A phenylalanine on one helix of the protein archease stands out in the site studied here, with acidic side chains nearby and a beta strand alongside. Archease is the target, and the binder is a 94-residue minibinder. All structures and outcomes are computed by a predictive model, and none is measured.

Target sequence: MEKRYEFLDIATADRAFAAFGNTLEQAFANAALAMTEIITDTSKINKKMERKIHVEAQDDKALLYDWLSEILFIFDTEHVVFGEFVVTITHADSKWILDAVARGEVLARHEIRGEVKAITYHKMEIKKTDDGYRVQVIVDT

Starting binder sequence: GRYIEDEEIYEKIFSGIVKLFLEYYKLEKEVNRKFEYGSPKAKELKKKLSKIRDEISEIAERLVDGEFESAEEAEEEIEFQRKQLEKVKKKINQ

In silico complex, binder last:
């Protein structure tokens, strides 16, 4: 699967995207990239440092919400953006666990191209497809 | 500008900013749970939250850039935004 994400024309004032992967982990990684693309040009992010991320949730949509919220939180508090994510998802005993290594850098203020204020559950989708997975998210901007 | 050099004081200020962002996200979730997406009440509350979030971001940027003249200045800004978040929380529960 070559396409990682695409922005959708289903929200007027907010931004919506779909992200794709051969695995659920890849779709989650590409959702984080799509969200980051709202903030800055992801192709120009230098991978100078890494961050370990751990998230637990009761279902897959809550996991997606909390995953993206953690990425946003790190940006809001530390001005760090990531251009690469290696994601592992474990689902057992009604618990969803995500562990990731994210690689990126502190973003210079002049490289900020847009703003994400919050993740929403509105029209959130996680779908298994013939070729893998598709996730859909609307974020407040 | 000046910056906060004491590591323990810096970490205290940073922790305060983290708590502001956590409360902000909690209130965003509560608005989304309690009110219909795009409703007049949701729009009103999200507009207030958006302004507060912008102010919290500015505090975080000033801390990172070393622009606070004292820890007291930073703490006063944090406390002001904490009170603004509390006002929104009360409006959510009205």
């Amino acid at each position: 699967m070559e396409k990682r994400y695409e922005f959708l024309d289903i929200a007027t004032a907010d931004r919506a995207f779909a992200a794709f992967g051969n695995t659920l982990e890849q779709a989650f990684a590409n959702a984080a990239l799509a969200m980051t693309e709202i903030i800055t040009d992801t192709s120009k992010i230098n991978k100078k440092m890494e961050r370990k991320i751990h998230v637990e949730a009761q279902d897959d949509k809550a996991l997606l919400y909390d995953w993206l919220s953690e990425i946003l939180f790190i940006f809001d508090t530390e001005h760090v953006v990531f251009g690469e994510f290696v994601v592992t998802i474990t689902h057992a005993d009604s618990k969803w666990i995500l562990d990731a290594v994210a690689r990126g850098e502190v973003l210079a203020r002049h490289e900020i191209r847009g703003e994400v204020k919050a993740i929403t559950y509105h029209k959130m989708e996680i779908k298994k497809t013939d070729d893998g997975y598709r996730v859909q998210v609307i974020v407040d901007t | 500008g000046r910056y906060i050099e004491d590591e323990e004081i810096y970490e205290k200020i940073f922790s305060g900013i983290v708590k502001l962002f956590l409360e902000y996200y909690k209130l965003e979730k509560e608005v989304n749970r309690k009110f219909e997406y795009g409703s007049p009440k949701a729009k009103e509350l999200k507009k207030k939250l958006s302004k507060i979030r912008d102010e919290i971001s500015e505090i975080a940027e000033r801390l990172v850039d070393g622009e606070f003249e004292s820890a007291e200045e930073a703490e006063e800004e944090i406390e002001f935004q904490r009170k603004q978040l509390e006002k929104v929380k009360k409006k959510i529960n009205q």

The binder's first helix lies against the target's Phe73 and reaches the strand carrying Lys117 and Ala118. A loop follows, and then a second helix faces the target's Arg109, Glu115, Lys117 and Asp140. Each mutant carries one mutation in the binder and is compared with the reference, the best design so far, which is initially the starting sequence.

## Mutant 1: Y37T

The modeled complex suggests that Y37T loosens binding to the target. In the reference, Tyr37 extends from the binder's loop, hydrogen bonds to the target's Asp14 and rests against its His122. With threonine there, the model cannot place the binder reliably, so no new contacts can be described. Threonine keeps a hydroxyl but lacks the ring, and is probably too short to do either job. Tyr37 stays.

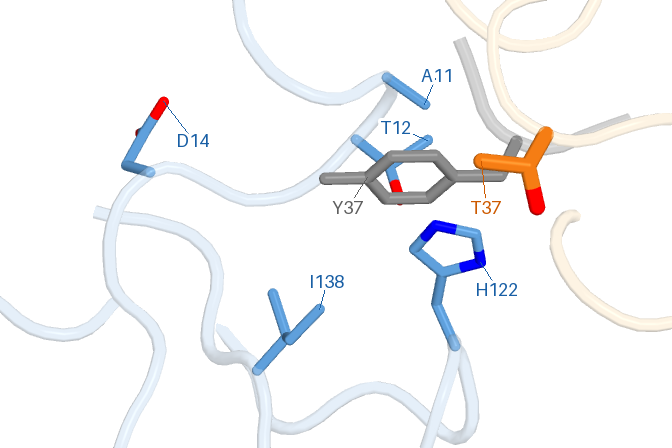
Y37T near the target's Asp14 and His122, with the old side chain in gray, the new one in orange and target residues in blue. Here and below, any dashes link polar atoms that lie close in one sampled model; the text goes by what most predictions agree on, which may be fewer bonds.

## Mutant 2: Y25I

Y25I is predicted to make the binder stick less tightly. Tyr25, on the first helix, lies against the target's Leu72 and Phe73 and hydrogen bonds to its Asp76. A tyrosine suits such a mixed surface, offering a ring to the nonpolar residues and a hydroxyl to the carboxylate. Isoleucine offers only a shorter hydrocarbon. The mutant's position on the target is uncertain, so the loss cannot be assigned to ring or hydroxyl alone. The reference is unchanged.

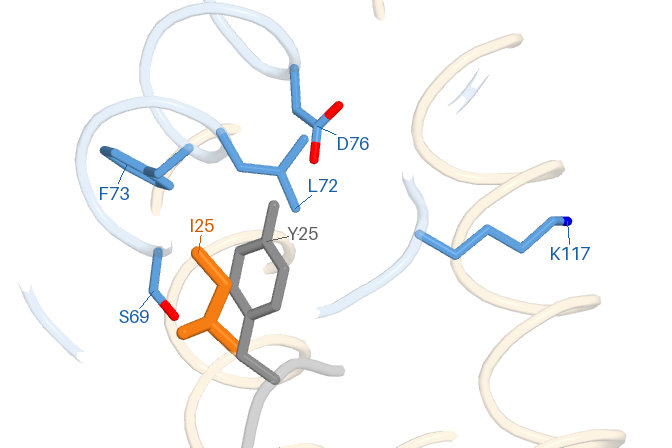
Y25I with the target's Leu72, Phe73 and Asp76.

## Mutant 3: F14L

The sequence containing F14L is computed to bind about as tightly as the reference. Phe14, earlier in the first helix, only grazes the target's Thr77, and leucine makes no persistent contact with the target. The ring apparently contributes little at this edge of the interface. With no gain, the mutation is not kept.

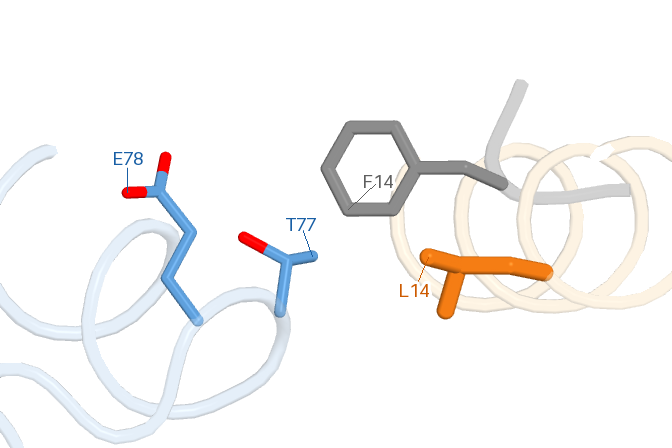
F14L beside the target's Thr77 and Glu78.

## Mutant 4: E28A

In the modeled complex, E28A tightens binding greatly. Glu28, on the first helix, presses against the target's Ala118, but it also brings a negative charge close to the target's Asp140. Alanine just brushes Tyr65 and Ala118 of the target. The likely benefit is relief from repulsion between the carboxylates, which would more than repay the lost packing. A side chain can touch the target and still be a liability. This mutant becomes the reference.

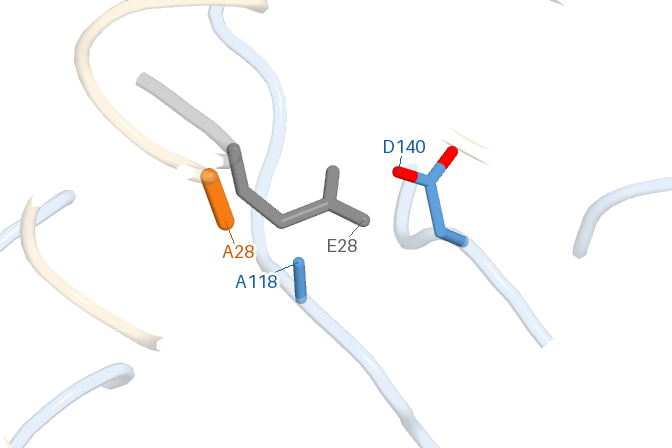
E28A with the target's Ala118 and Asp140.

## Mutant 5: Y24W

Put simply, Y24W gives a binder that is expected to hold the target less tightly. Tyr24, on the first helix, hydrogen bonds to the backbone of the target's Lys117. Tryptophan leans on the neighboring Ala118 but does not make that bond, and the binder's Arg53 also loses its packing against the target's Glu115. A backbone partner has little freedom to move, so the hydroxyl's exact position probably matters more than extra aromatic surface. Tyr24 is retained.

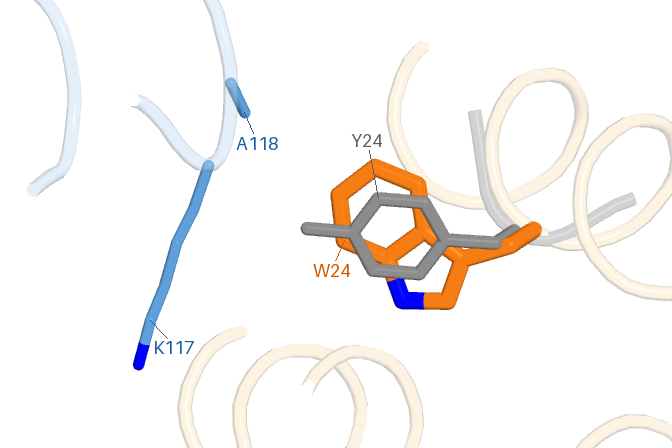
Y24W next to the target's Lys117 and Ala118.

## Mutant 6: F14Y

With F14Y, the binder is predicted to bind more tightly. Where Phe14 makes only glancing contact with the target's Thr77, tyrosine forms a hydrogen bond to that residue's backbone. The two side chains differ only by a hydroxyl. Together with the neutral result for leucine, this suggests that the ring is useful mainly for carrying a polar group out to the target. F14Y joins E28A in the reference.

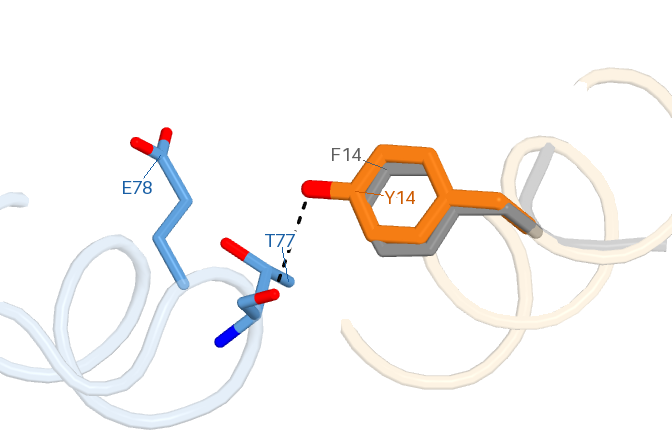
F14Y beside the target's Thr77 and Glu78.

## Mutant 7: A28L

The model suggests that A28L weakens binding. Leucine packs against the target's Ala118, which Ala28 touches only lightly. Elsewhere, however, the binder's Asn32 no longer packs against the target's Thr120, nor its Lys46 against Asp140. Leucine is uncharged, so repulsion cannot be the cause; more likely its bulk keeps the neighboring residues from settling onto the target. Ala28 stays.

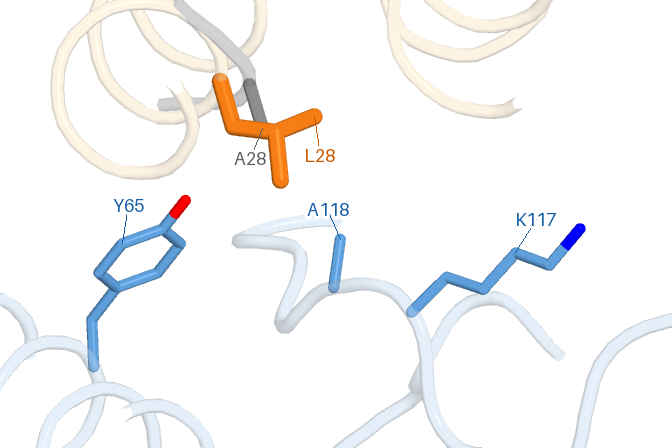
A28L with the target's Tyr65, Lys117 and Ala118.

## Mutant 8: K29V

K29V makes the binder stick far less tightly in the prediction. Lys29, on the first helix, lays its chain against the target's Tyr65 and forms a salt bridge with Asp66. Valine keeps contact with Tyr65 but has no charge to offer Asp66. Packing is also lost between the binder's Tyr25, Asn32 and Glu61 and the target's Asp76, Thr120 and Arg109, respectively. These scattered losses suggest that the salt bridge helps seat the whole binder, although valine's poor fit to helices may contribute. The mutation is discarded.

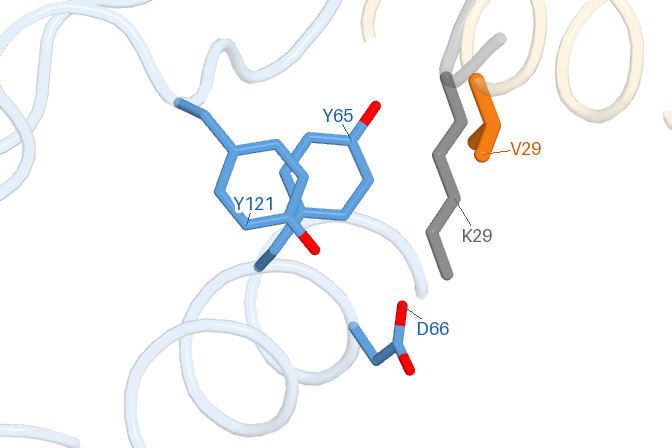
K29V near the target's Tyr65, Asp66 and Tyr121.

## Mutant 9: D54G

The sequence containing D54G has essentially unchanged predicted affinity. Asp54, on the second helix, forms a salt bridge with the target's Lys117 but also sits near the like-charged Glu115. Glycine has no lasting contact with the target, while the binder's Arg53 gains a hydrogen bond to the backbone of the target's Val116. Attraction and repulsion may roughly cancel for the aspartate, leaving little to lose. The reference keeps Asp54.

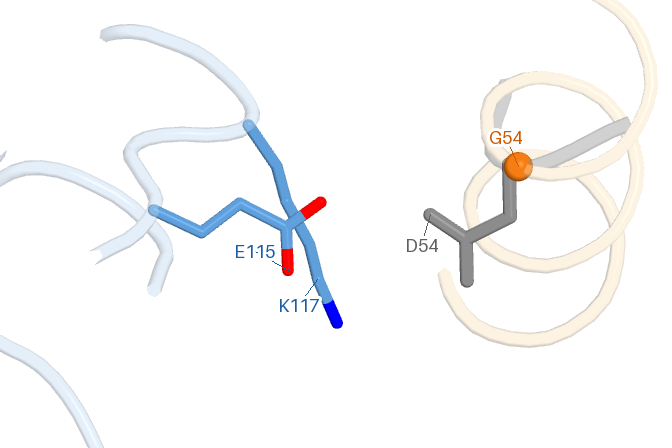
D54G with the target's Glu115 and Lys117.

## Mutant 10: V18G

The modeled complex indicates that V18G loosens binding greatly. Val18, on the first helix, fits against the target's Phe73 and Thr77, and glycine scarcely reaches either. Removing the side chain probably leaves a gap at this largely nonpolar patch. Glycine also tends to destabilize helices, which could add to the cost. Val18 is retained.

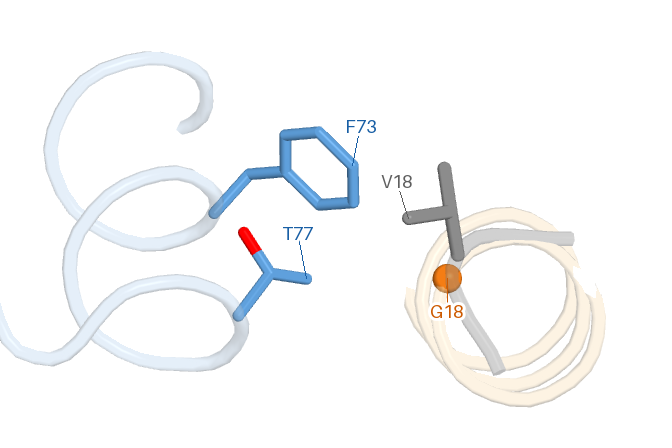
V18G facing the target's Phe73 and Thr77.

## Mutant 11: Y24V

Y24V is expected to make the binder stick much less tightly. Valine has no group that could replace the hydrogen bond from Tyr24 to the backbone of the target's Lys117, and the model finds no dependable placement for this mutant. Both substitutions at this position remove the hydroxyl. Valine presumably fares worse than tryptophan because it also gives up the size needed to reach the strand. Tyr24 again stays.

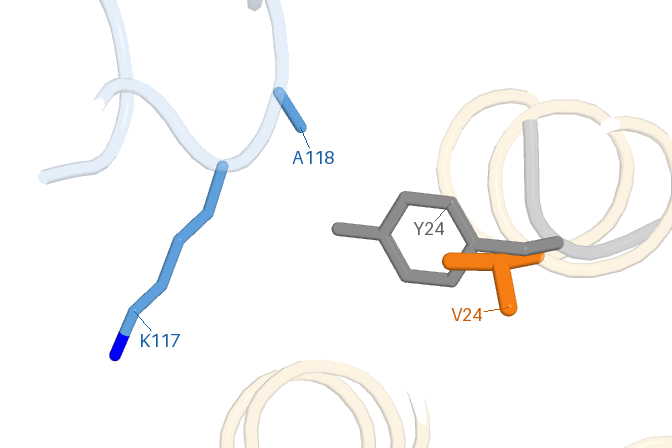
Y24V next to the target's Lys117 and Ala118.

## Mutant 12: L22R

The sequence containing L22R is computed to bind more tightly. Leu22, on the first helix, packs against the target's Phe73. Arginine preserves that contact and adds a salt bridge to the target's Glu70. Its long side chain can cover a ring while delivering a positive charge beyond it, which plausibly suits the border between a nonpolar patch and an acidic one. The reference now carries E28A, F14Y and L22R.

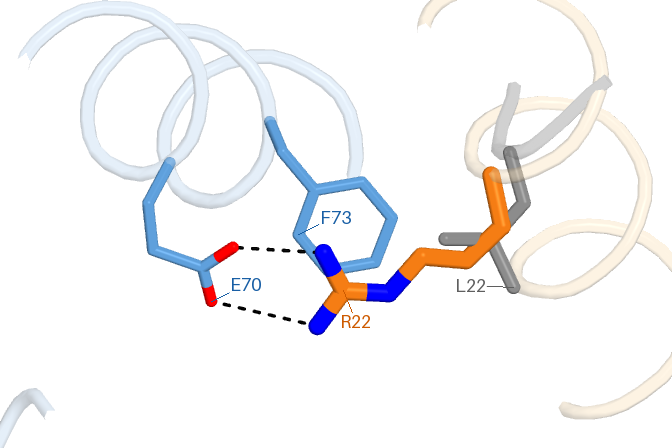
L22R with the target's Glu70 and Phe73.

## Mutant 13: D54N

In the model, D54N leaves binding about the same. Asparagine resembles aspartate in shape but is neutral, so both the salt bridge to the target's Lys117 and the repulsion from its Glu115 disappear. Only a faint contact with Glu115 remains. As with glycine, the result fits a charge whose benefit and cost are balanced. The mutation is not adopted.

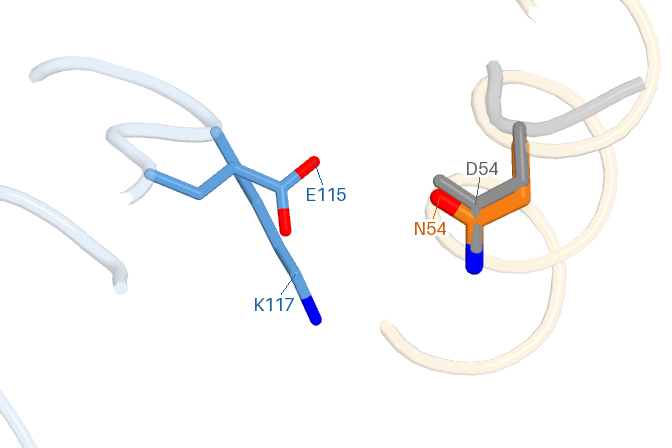
D54N with the target's Glu115 and Lys117.

## Mutant 14: F21L

F21L makes for a binder that is predicted to stick less tightly. Phe21, on the first helix, packs against the target's Phe73, Asp76 and Thr77. Leucine touches the same residues, and the binder's Arg53 even gains a hydrogen bond to the backbone of the target's Val116. The contacts therefore do not explain the loss, though a broad aromatic ring may fill this surface better. Phe21 stays.

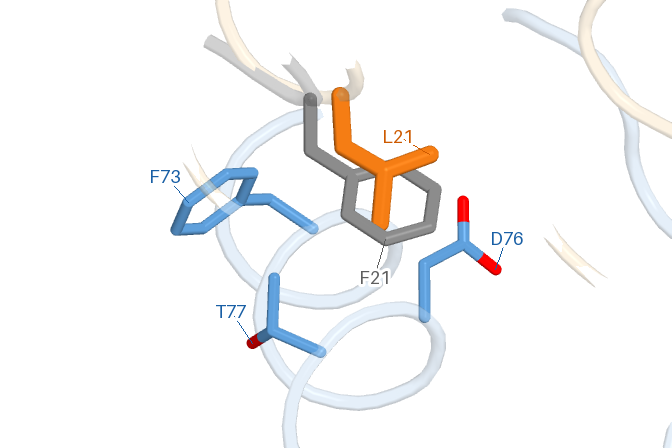
F21L against the target's Phe73, Asp76 and Thr77.

## Mutant 15: E61M

The sequence containing E61M is modeled as binding with much the same strength. Glu61, on the second helix, forms a salt bridge with the target's Arg109 in the starting design, but in the current reference it simply packs against that residue. Methionine does likewise, while the binder's Ser50 loses its packing against the target's Lys117. The negative charge seems dispensable here, perhaps because the binder's Asp65 also pairs with Arg109. The reference is unchanged.

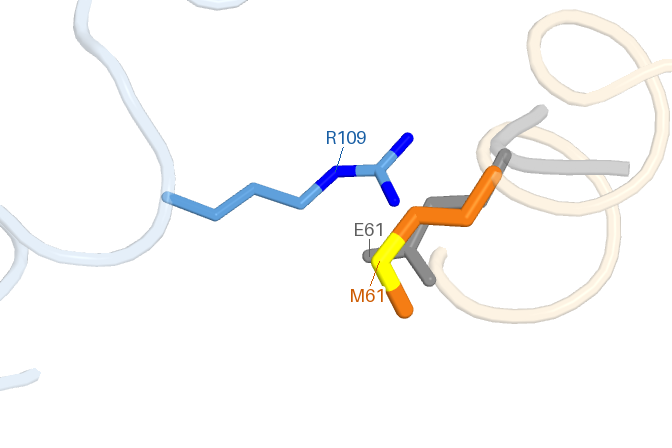
E61M beside the target's Arg109.

## Mutant 16: A28L

The modeled complex suggests that A28L, now made in the reference containing Arg22, loosens binding. Leucine again turns alanine's light touch on the target's Ala118 into fuller packing, and the binder's Asn32 gains a hydrogen bond to the target's Tyr65. Against this, the binder's Asn32, Lys46 and Ser50 lose their packing with the target's Thr120, Asp140 and Lys117, respectively. Similar losses in two backgrounds support the inference that bulk here disturbs the surrounding fit. Ala28 is retained.

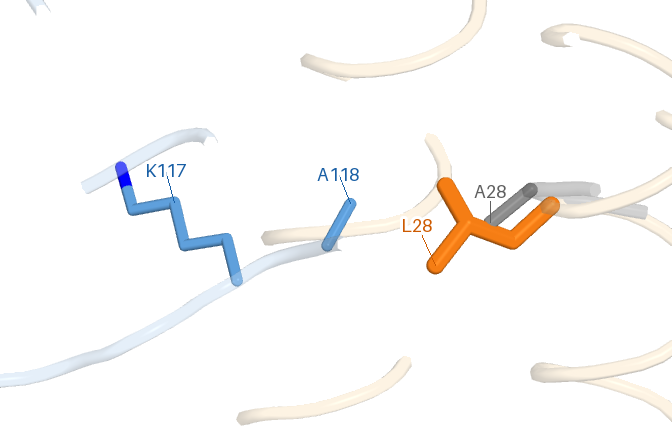
A28L with the target's Lys117 and Ala118.

## What the target favors

The best design carries F14Y, L22R and E28A. Its predicted binding is far stronger than that of the starting design, and its interface is modeled with confidence.

Final binder sequence: GRYIEDEEIYEKIYSGIVKLFREYYKLAKEVNRKFEYGSPKAKELKKKLSKIRDEISEIAERLVDGEFESAEEAEEEIEFQRKQLEKVKKKINQ

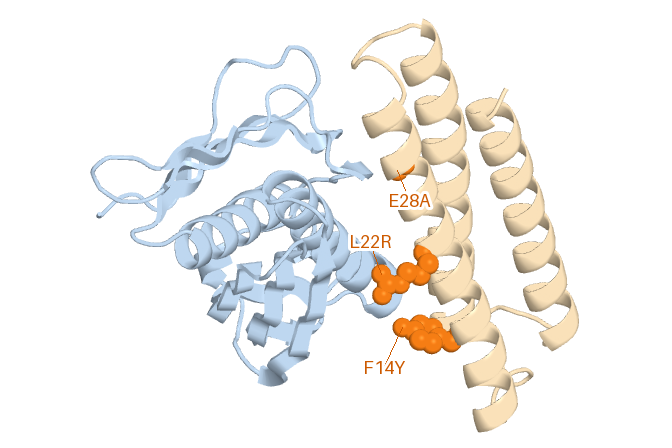
The whole final complex, with the target in pale blue, the binder in pale orange and the side chains that differ from the start as orange spheres.

The predictions favor a first helix that covers the target's Phe73 closely, using the binder's Val18, the aromatic Phe21 and Tyr25, and Arg22. Around this patch they favor tyrosines with well-placed hydroxyls: binder positions 14 and 24 reach the target backbone at Thr77 and Lys117, while positions 25 and 37 reach its Asp76 and Asp14. Long, positive side chains suit binder positions 22 and 29, where they pack against target rings and pair with Glu70 and Asp66.

Binder position 28 does best in the model with a small, neutral side chain. On the second helix, positions 54 and 61 tolerate the substitutions tried, while the salt bridges made by Lys46, Arg53 and Asp65 remain untested. The predictions argue against an acid or a bulky residue at position 28, against smaller side chains at positions 18 and 21, and against giving up the charge of Lys29 or replacing the tyrosines that hydrogen bond to the target.